Designing a minibinder against a LacI family regulator

The surface this binder covers is a largely helical patch of valine and isoleucine side chains, bordered by arginines, acidic residues and a serine. It belongs to a LacI family DNA-binding transcriptional regulator from Enterobacter hormaechei, and the sequence used may be a single domain of that protein.

Target sequence: MPGPEQVLAGRPGRVRIEDVAATAGVSMKTVSRVVINEPNVSKSTRARVDAAVEKLRYRPLPSARDLAG

Starting binder, 79 residues: SKEEQAEAIARLIRTRAKELSDMFEKGEIDEKIIEEARSFLKDMKERLERIGVEDPEVWEMLRRLQIFIDLLEGSVEDQ

Folding the sequences together gives this model.
Amino acid sequence: MPGPEQVLAGRPGRVRIEDVAATAGVSMKTVSRVVINEPNVSKSTRARVDAAVEKLRYRPLPSARDLAG
Amino acid sequence: SKEEQAEAIARLIRTRAKELSDMFEKGEIDEKIIEEARSFLKDMKERLERIGVEDPEVWEMLRRLQIFIDLLEGSVEDQ
Repeated sequence: MPGPEQVLAGRPGRVRIEDVAATAGVSMKTVSRVVINEPNVSKSTRARVDAAVEKLRYRPLPSARDLAG
Repeated sequence: SKEEQAEAIARLIRTRAKELSDMFEKGEIDEKIIEEARSFLKDMKERLERIGVEDPEVWEMLRRLQIFIDLLEGSVEDQ
């Protein structure tokens, strides 16, 4: 019953720092630093974390268009 | 000037984000801190709108703080 697909299918998934870290292949501290835009993180690390955040937070749910109309 | 006010707001956002990040690393984030962080986010948004700030960098900083707060909230609910 509990699974990532179950969460995403049932309601907007609540994305945790742990999820972003696992997807990006970095530590939770690194996720924190990238998200708050700390300057001392490499460009490639930023790209991985930002992509993971976007992927996990913007996964297709029934879209707002579907709900609006 | 709008630019000076926008820079002041950006500094407040950056400072709050650092405070939250530091608290996260120490395991100090709880529901009350999340609620206060969301009130801060709302206040900053209202100030940017009232002043008429259109600088996309400042709005992106606010968006990133919102994302961070959302991620922190997800982690707290699992405790």

The binder's third helix runs across target Val15, Ile17, Val20, Val35 and Ile36, while its first helix lies near target Met28 and Ser32. All structures and outcomes here are computed, so each answer reflects a modelled interface and no laboratory measurement. Each variant is made from, and compared with, the incumbent, the best design so far. Substitutions are always in the binder.

1. Is the p.Asp43Glu variant expected to retain less affinity for the target than the incumbent? Prediction: No, it retains about the same. Binder position 43 lies in the second helix and makes no lasting contact with the target as either aspartate or glutamate. The substitution lengthens the side chain and keeps its charge. The starting design remains the incumbent.

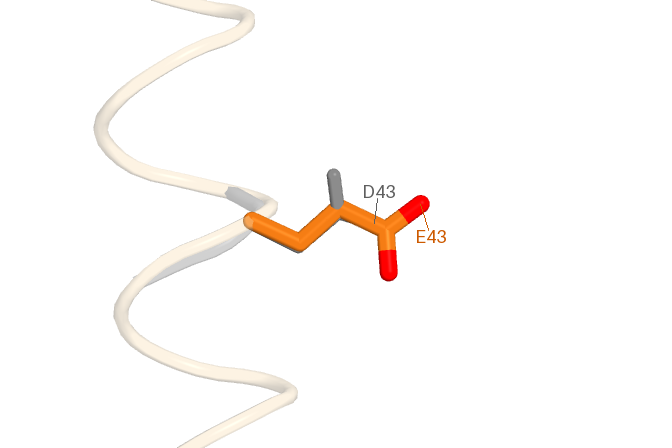
In this view of p.Asp43Glu, with the old binder laid onto the new pose, the old side chain is gray and the new one orange, while target residues, blue in other close-ups, are too distant to appear. Throughout, dashed lines are the polar contacts of just the one model drawn; the description keeps to bonds found in a majority of the models.

2. Does the p.Asp78Ser variant gain or lose predicted affinity? Prediction: It gains affinity. At the end of the third helix, binder Asp78 rests against target Arg16 and forms a salt bridge with it. The smaller, neutral serine keeps the contact but gives up the charge pairing, so the contacts do not explain the gain. This variant becomes the incumbent.

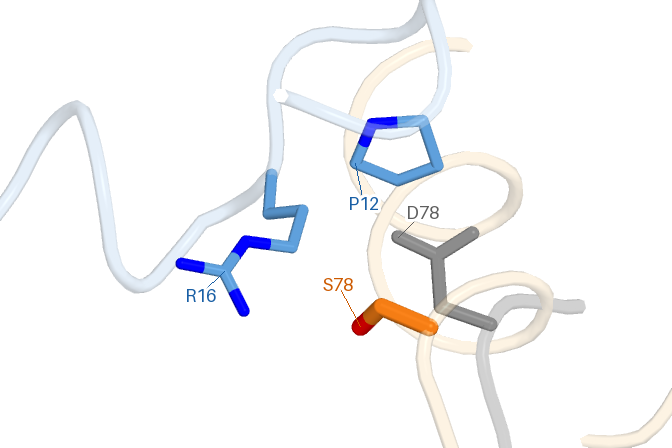
The p.Asp78Ser substitution is shown with target Pro12 and Arg16.

3. Would p.Lys45Thr, p.Glu54Val and p.Leu71Val together make the binder better? Prediction: Probably not; it looks worse. Binder positions 45, in the second helix, and 54, in a loop, stay off the interface. In the third helix, binder Leu71 nestles against target Val15, Ile17 and Val20. The shorter valine no longer reaches Val20, although its backbone gains a hydrogen bond to that of Ile17. Binder Ile67 picks up target Val53, but binder Phe68 and Leu72 lose target Ile17, and binder Ser78 loses target Arg16. Looser hydrophobic packing is a plausible cause, though no substitution is isolated. The incumbent stays.

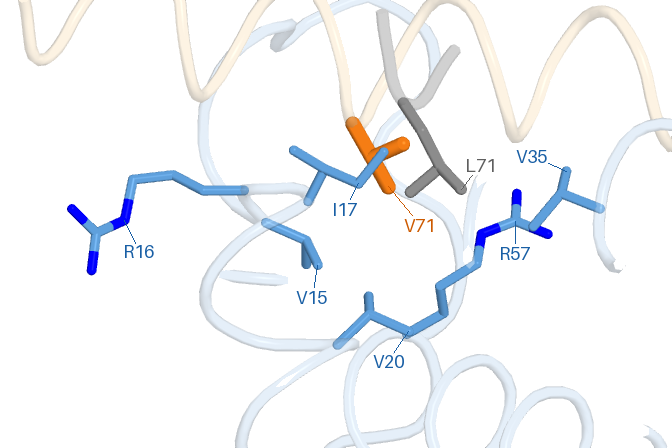
The p.Leu71Val substitution is shown with target Val15, Arg16, Ile17, Val20, Val35 and Arg57.

4. Is the variant with p.Ser21Thr, p.Ser75Glu and p.Glu77Leu expected to retain less affinity than the incumbent? Prediction: Yes, it retains less. In the binder's first helix, threonine loses the hydrogen bond that Ser21 makes to target Ser32. In the third helix, binder Ser75 hydrogen bonds to target Glu18 and the backbone of target Ile17. Glutamate bonds to the backbone of both but brings a negative charge close to Glu18. Leucine at binder position 77 forfeits the salt bridge to target Arg14 and only grazes target Gly13. Repulsion and lost polar contacts may both contribute, and none of these substitutions is kept.

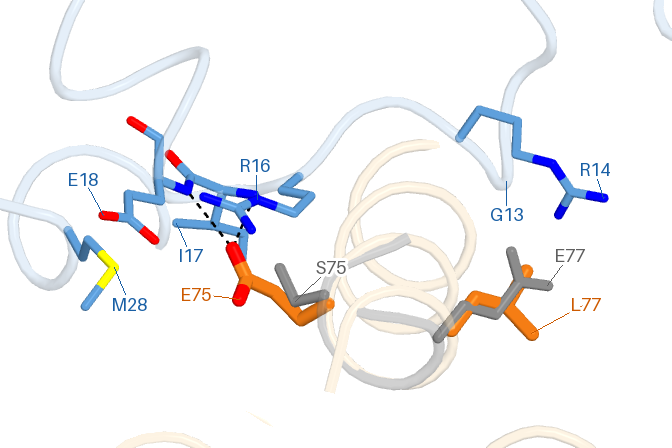
The p.Ser75Glu and p.Glu77Leu substitutions appear with target Gly13, Arg14, Arg16, Ile17, Glu18 and Met28.

5. Does the p.Lys45Leu variant gain or lose predicted affinity? Prediction: Neither; affinity is about unchanged. Leucine, like lysine, finds no stable target partner from this second-helix site. Elsewhere, binder Glu25 gains a salt bridge to target Arg33 and binder Phe68 loses contact with target Ile17, with no evident net effect. The incumbent keeps Lys45.

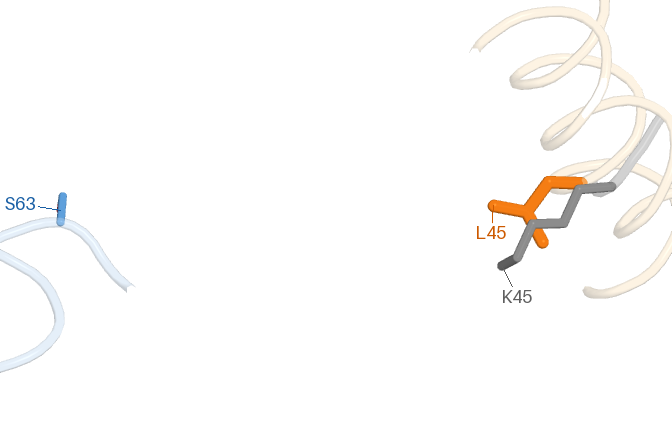
The p.Lys45Leu substitution is shown with target Ser63.

6. Would p.Leu71Met make the binder better? Prediction: Probably not; it looks worse. Methionine keeps leucine's contacts with target Val15, Ile17 and Val20 and extends to target Val35. Meanwhile, binder Arg64 loses target Asn37 and binder Ser78 loses target Arg16. Reaching more neighbours need not mean fitting better: leucine's branched shape may suit this hydrophobic patch better than a flexible methionine or the shorter valine of variant 3. Binder Leu71 stays.

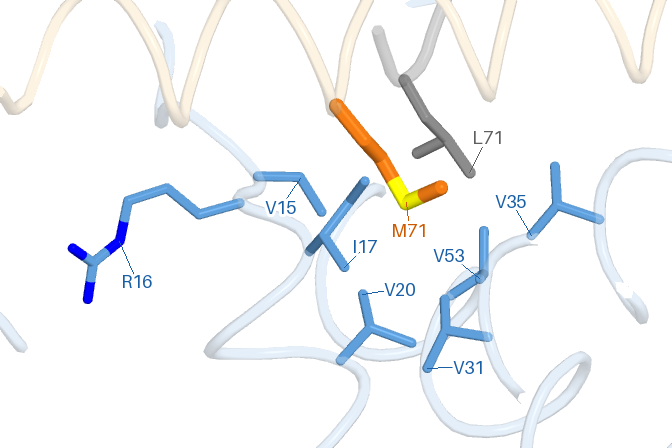
The p.Leu71Met substitution appears among target residues including Val15, Ile17, Val20 and Val35.

7. Is the p.Ser75Tyr variant expected to retain less affinity than the incumbent? Prediction: No, it retains about the same. Tyrosine trades serine's hydrogen bonds for packing against target Ile17 and Met28. Binder Glu25 and Arg63 gain salt bridges to target Arg33 and Glu54, respectively, and binder Ile67 reaches target Val53. Against that, binder Arg64 loses target Asn37, and binder Phe68 and Leu72 lose target Ile17. The gains and losses may cancel, and the incumbent stands.

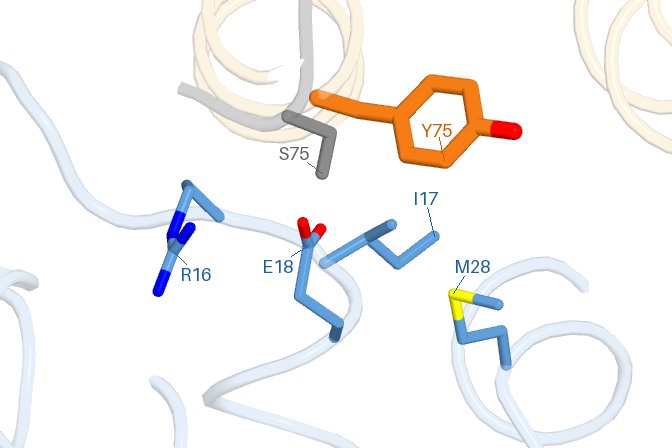
The p.Ser75Tyr substitution is shown with target Arg16, Ile17, Glu18 and Met28.

8. Does the p.Ser75Trp variant gain or lose predicted affinity? Prediction: Neither; affinity is much the same. Tryptophan leans on target Ile17 in place of serine's hydrogen bonds, and the binder shifts on the target. Again binder Arg64 loses target Asn37, and binder Phe68 and Leu72 lose target Ile17. The site seems to tolerate a large neutral ring without profiting from it. Binder Ser75 is retained.

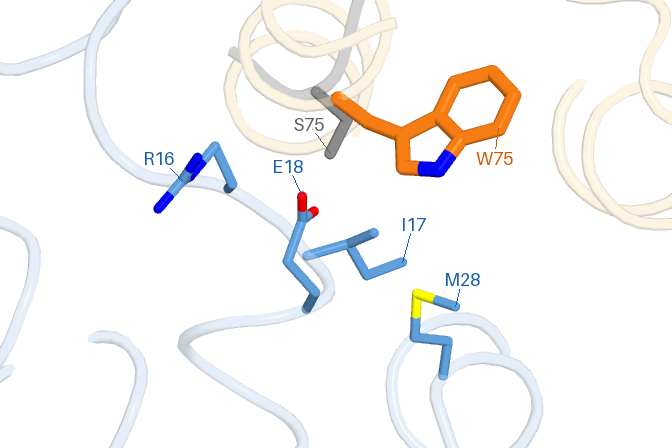
The p.Ser75Trp substitution appears beside target Arg16, Ile17, Glu18 and Met28.

9. Would p.Gly74Ala make the binder better? Prediction: Probably, yes. Binder Gly74, in the third helix, only skims target loop residues Arg14, Val15 and Arg16, whereas alanine sits against both arginines. Its methyl group may fill a small gap, and alanine also generally stabilizes a helix relative to glycine. The improvement comes even though binder Arg64, Leu72 and Ser78 lose their packing against target Asn37, Ile17 and Arg16, respectively. The new incumbent carries Ala74 and Ser78.

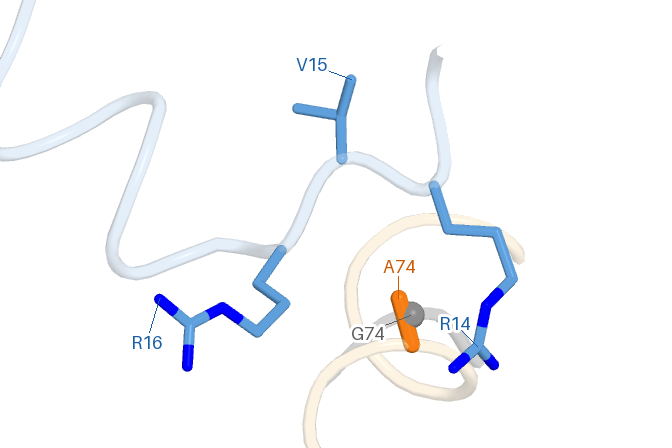
The p.Gly74Ala substitution is shown with target Arg14, Val15 and Arg16.

10. Is the p.Ser75Asp variant expected to retain less affinity than the incumbent? Prediction: Yes, it retains less. Aspartate loses serine's hydrogen bonds to target Ile17 and Glu18 and merely brushes target Arg16. Binder Leu71 also parts from target Val20. Tyrosine and tryptophan shed the same bonds without harm, so the likelier problem is that aspartate offers no packing in exchange and puts negative charge near target Glu18. The incumbent is unchanged.

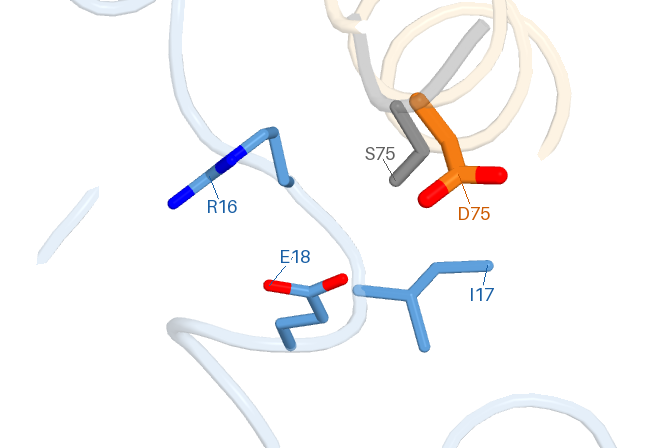
The p.Ser75Asp substitution is drawn with target Arg16, Ile17 and Glu18.

11. Does the variant with p.Lys18Leu, p.Phe24Glu and p.Arg64Leu gain or lose predicted affinity? Prediction: It loses a great deal. In the incumbent's first helix, Lys18 touches target Glu38, and Phe24 lies against target Ile17, Met28 and Ser32. In its third helix, Arg64 hydrogen bonds to the backbone of target Val34 and Val35 and forms a salt bridge with target Asp50. The variant cannot be placed reliably on the target, so its contacts are unknown. Leucine cannot reproduce arginine's polar bonds, and glutamate is a poor match for hydrophobic neighbours, but the blame cannot be apportioned. All three substitutions are dropped.

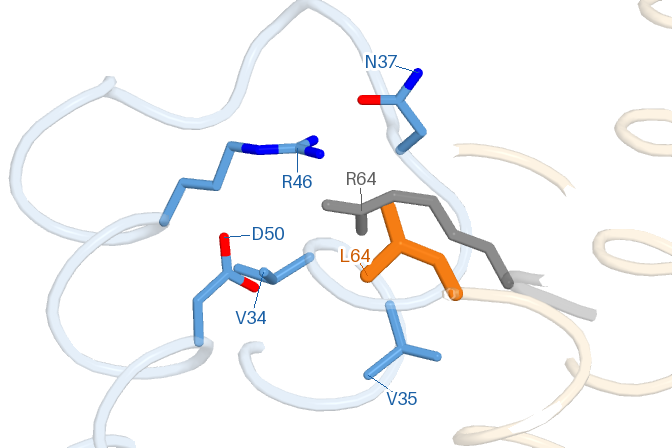
The p.Arg64Leu substitution is shown with target Val34, Val35, Asn37, Arg46 and Asp50.

12. Would p.Lys45Arg make the binder better? Prediction: Probably not; it looks unchanged. Arginine preserves the positive charge and, like the other residues tried at binder position 45, makes no persistent target contact. The incumbent stays.

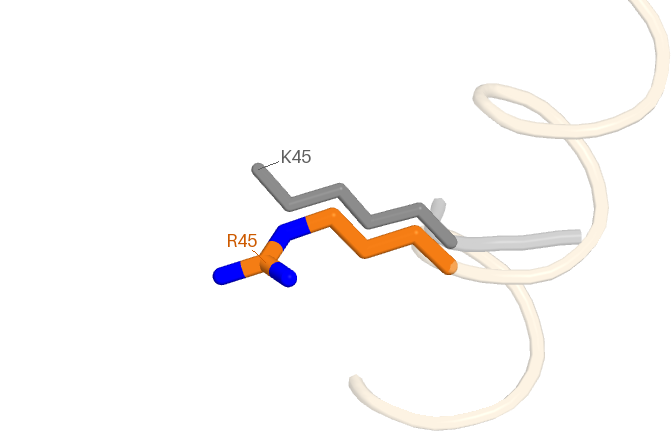
The p.Lys45Arg substitution is shown, with no target residue near enough to draw.

13. Is the variant with p.Phe24Met, p.Glu77Tyr and p.Ser78Asp expected to retain less affinity than the incumbent? Prediction: Yes, it retains less. Binder Met24 keeps target Met28 and Ser32 but loses target Ile17. Binder Tyr77 lies against target Arg14 without glutamate's salt bridge, while binder Asp78 restores the bridge to target Arg16, undoing the favorable substitution of variant 2. The backbone of target Ile17 gains a hydrogen bond with binder Leu71 and loses the one with binder Ser75, and binder Lys18 leaves target Glu38. Any of the substitutions could contribute, and none is carried forward.

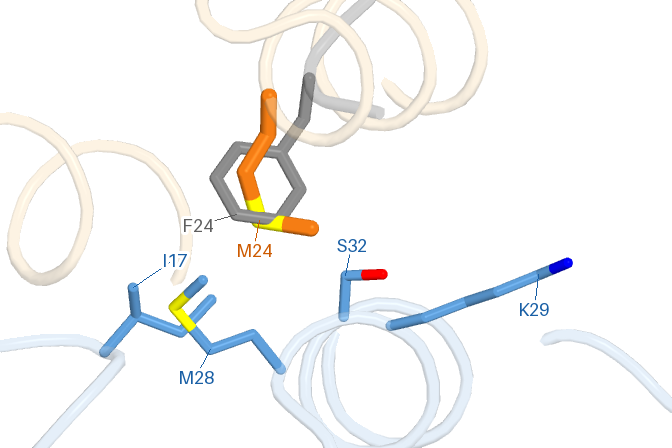
The p.Phe24Met substitution appears with target Ile17, Met28, Lys29 and Ser32.

14. Does the p.Phe24Ile variant gain or lose predicted affinity? Prediction: It loses affinity. Isoleucine hardly reaches target Ile17 and Ser32 and misses target Met28, suggesting that the reach and breadth of the phenyl ring matter. The changes at binder Lys18, Leu71 and Ser75 seen in variant 13 recur, and a new salt bridge from binder Glu25 to target Lys29 apparently fails to compensate. The incumbent keeps Phe24.

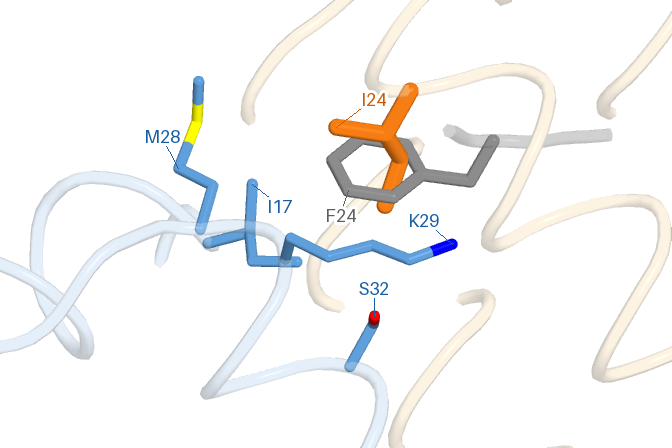
The p.Phe24Ile substitution is shown with target Ile17, Met28, Lys29 and Ser32.

15. Would p.Phe68Tyr, p.Leu72Ile and p.Glu73Gln together make the binder better? Prediction: Probably, yes. All three lie in the third helix. Binder Tyr68 keeps phenylalanine's contacts with target Ile17, Ser32 and Ile36, adds target Val35, and hydrogen bonds to target Ser32, which loses its bond to binder Ser21. Binder Ile72 settles against target Ile17, which leucine only grazes in the incumbent. Binder Gln73 lightly touches target Arg14, where glutamate has no stable contact, and binder Phe24 loses target Met28. The added packing and the tyrosine hydroxyl are plausible contributors, but no single substitution can take the credit. This variant becomes the incumbent.

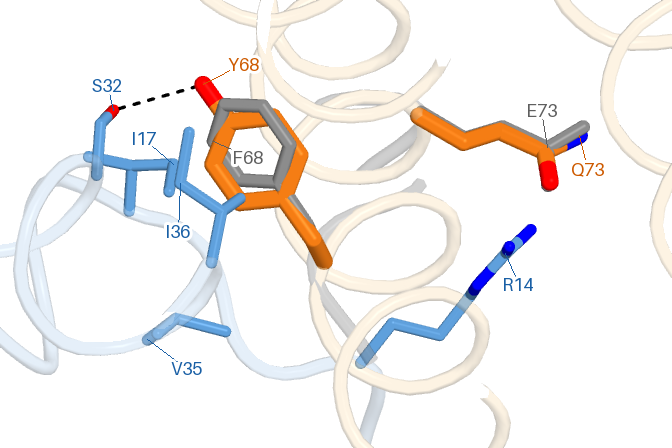
The p.Phe68Tyr and p.Glu73Gln substitutions appear with target Arg14, Ile17, Ser32, Val35 and Ile36.

16. Is the p.Arg64Gln variant expected to retain less affinity than the incumbent? Prediction: Yes, it retains less. The shorter, uncharged glutamine loses the salt bridge to target Asp50 and the hydrogen bonds to the backbone of target Val34 and Val35, leaving only faint contact with target Val35 and Asn37. The binder shifts, and its Ile72 comes away from target Ile17. Arginine's length, charge and hydrogen bond donors seem to anchor the helix, which also fits variant 11. Binder Arg64 stays.

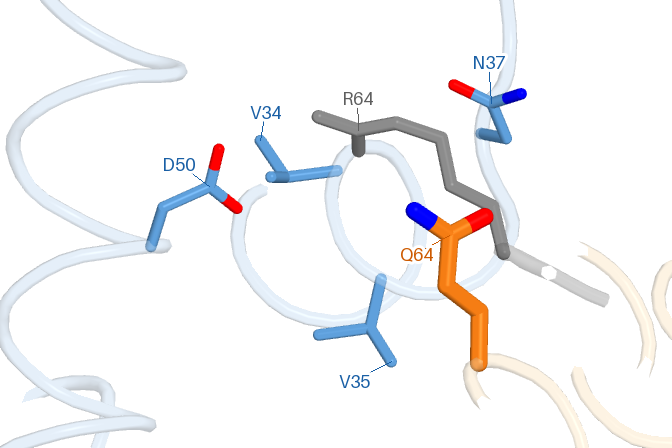
The p.Arg64Gln substitution is shown with target Val34, Val35, Asn37 and Asp50.

The best design overall is variant 15, carrying p.Phe68Tyr, p.Leu72Ile, p.Glu73Gln, p.Gly74Ala and p.Asp78Ser. It is predicted to be far better than the starting binder, and its interface is modelled with confidence.

Final sequence: SKEEQAEAIARLIRTRAKELSDMFEKGEIDEKIIEEARSFLKDMKERLERIGVEDPEVWEMLRRLQIYIDLIQASVESQ

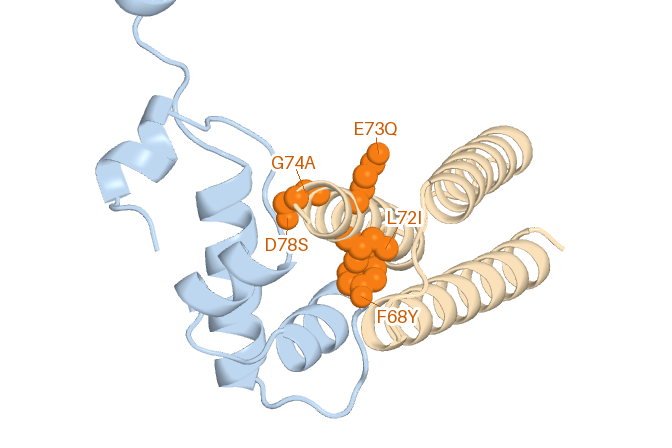
The whole final complex shows the target in pale blue and the binder in pale orange, with side chains that differ from the start as orange spheres.

The predictions favor a binder that surrounds target Ile17 with well-fitted hydrophobic side chains, notably phenylalanine at binder position 24 and leucine at 71, and that uses arginine at 64 to reach target Asp50 and the backbone of target Val34 and Val35. Beside the target's arginine-bearing loop, they favor small neutral binder residues: alanine over glycine at 74 and serine over aspartate at 78. Binder Tyr68, Ile72 and Gln73 are favored as a set. Binder Lys18, Asp70 and Glu77 pair with target Glu38, Arg57 and Arg14, respectively, although no variant isolates their value.

The predictions disfavor removing binder Arg64, giving up the ring at 24, replacing Leu71, or placing an acid at 75, where serine and the neutral aromatic residues tried fare about equally. Single substitutions at binder positions 43 and 45, off the interface, make little predicted difference.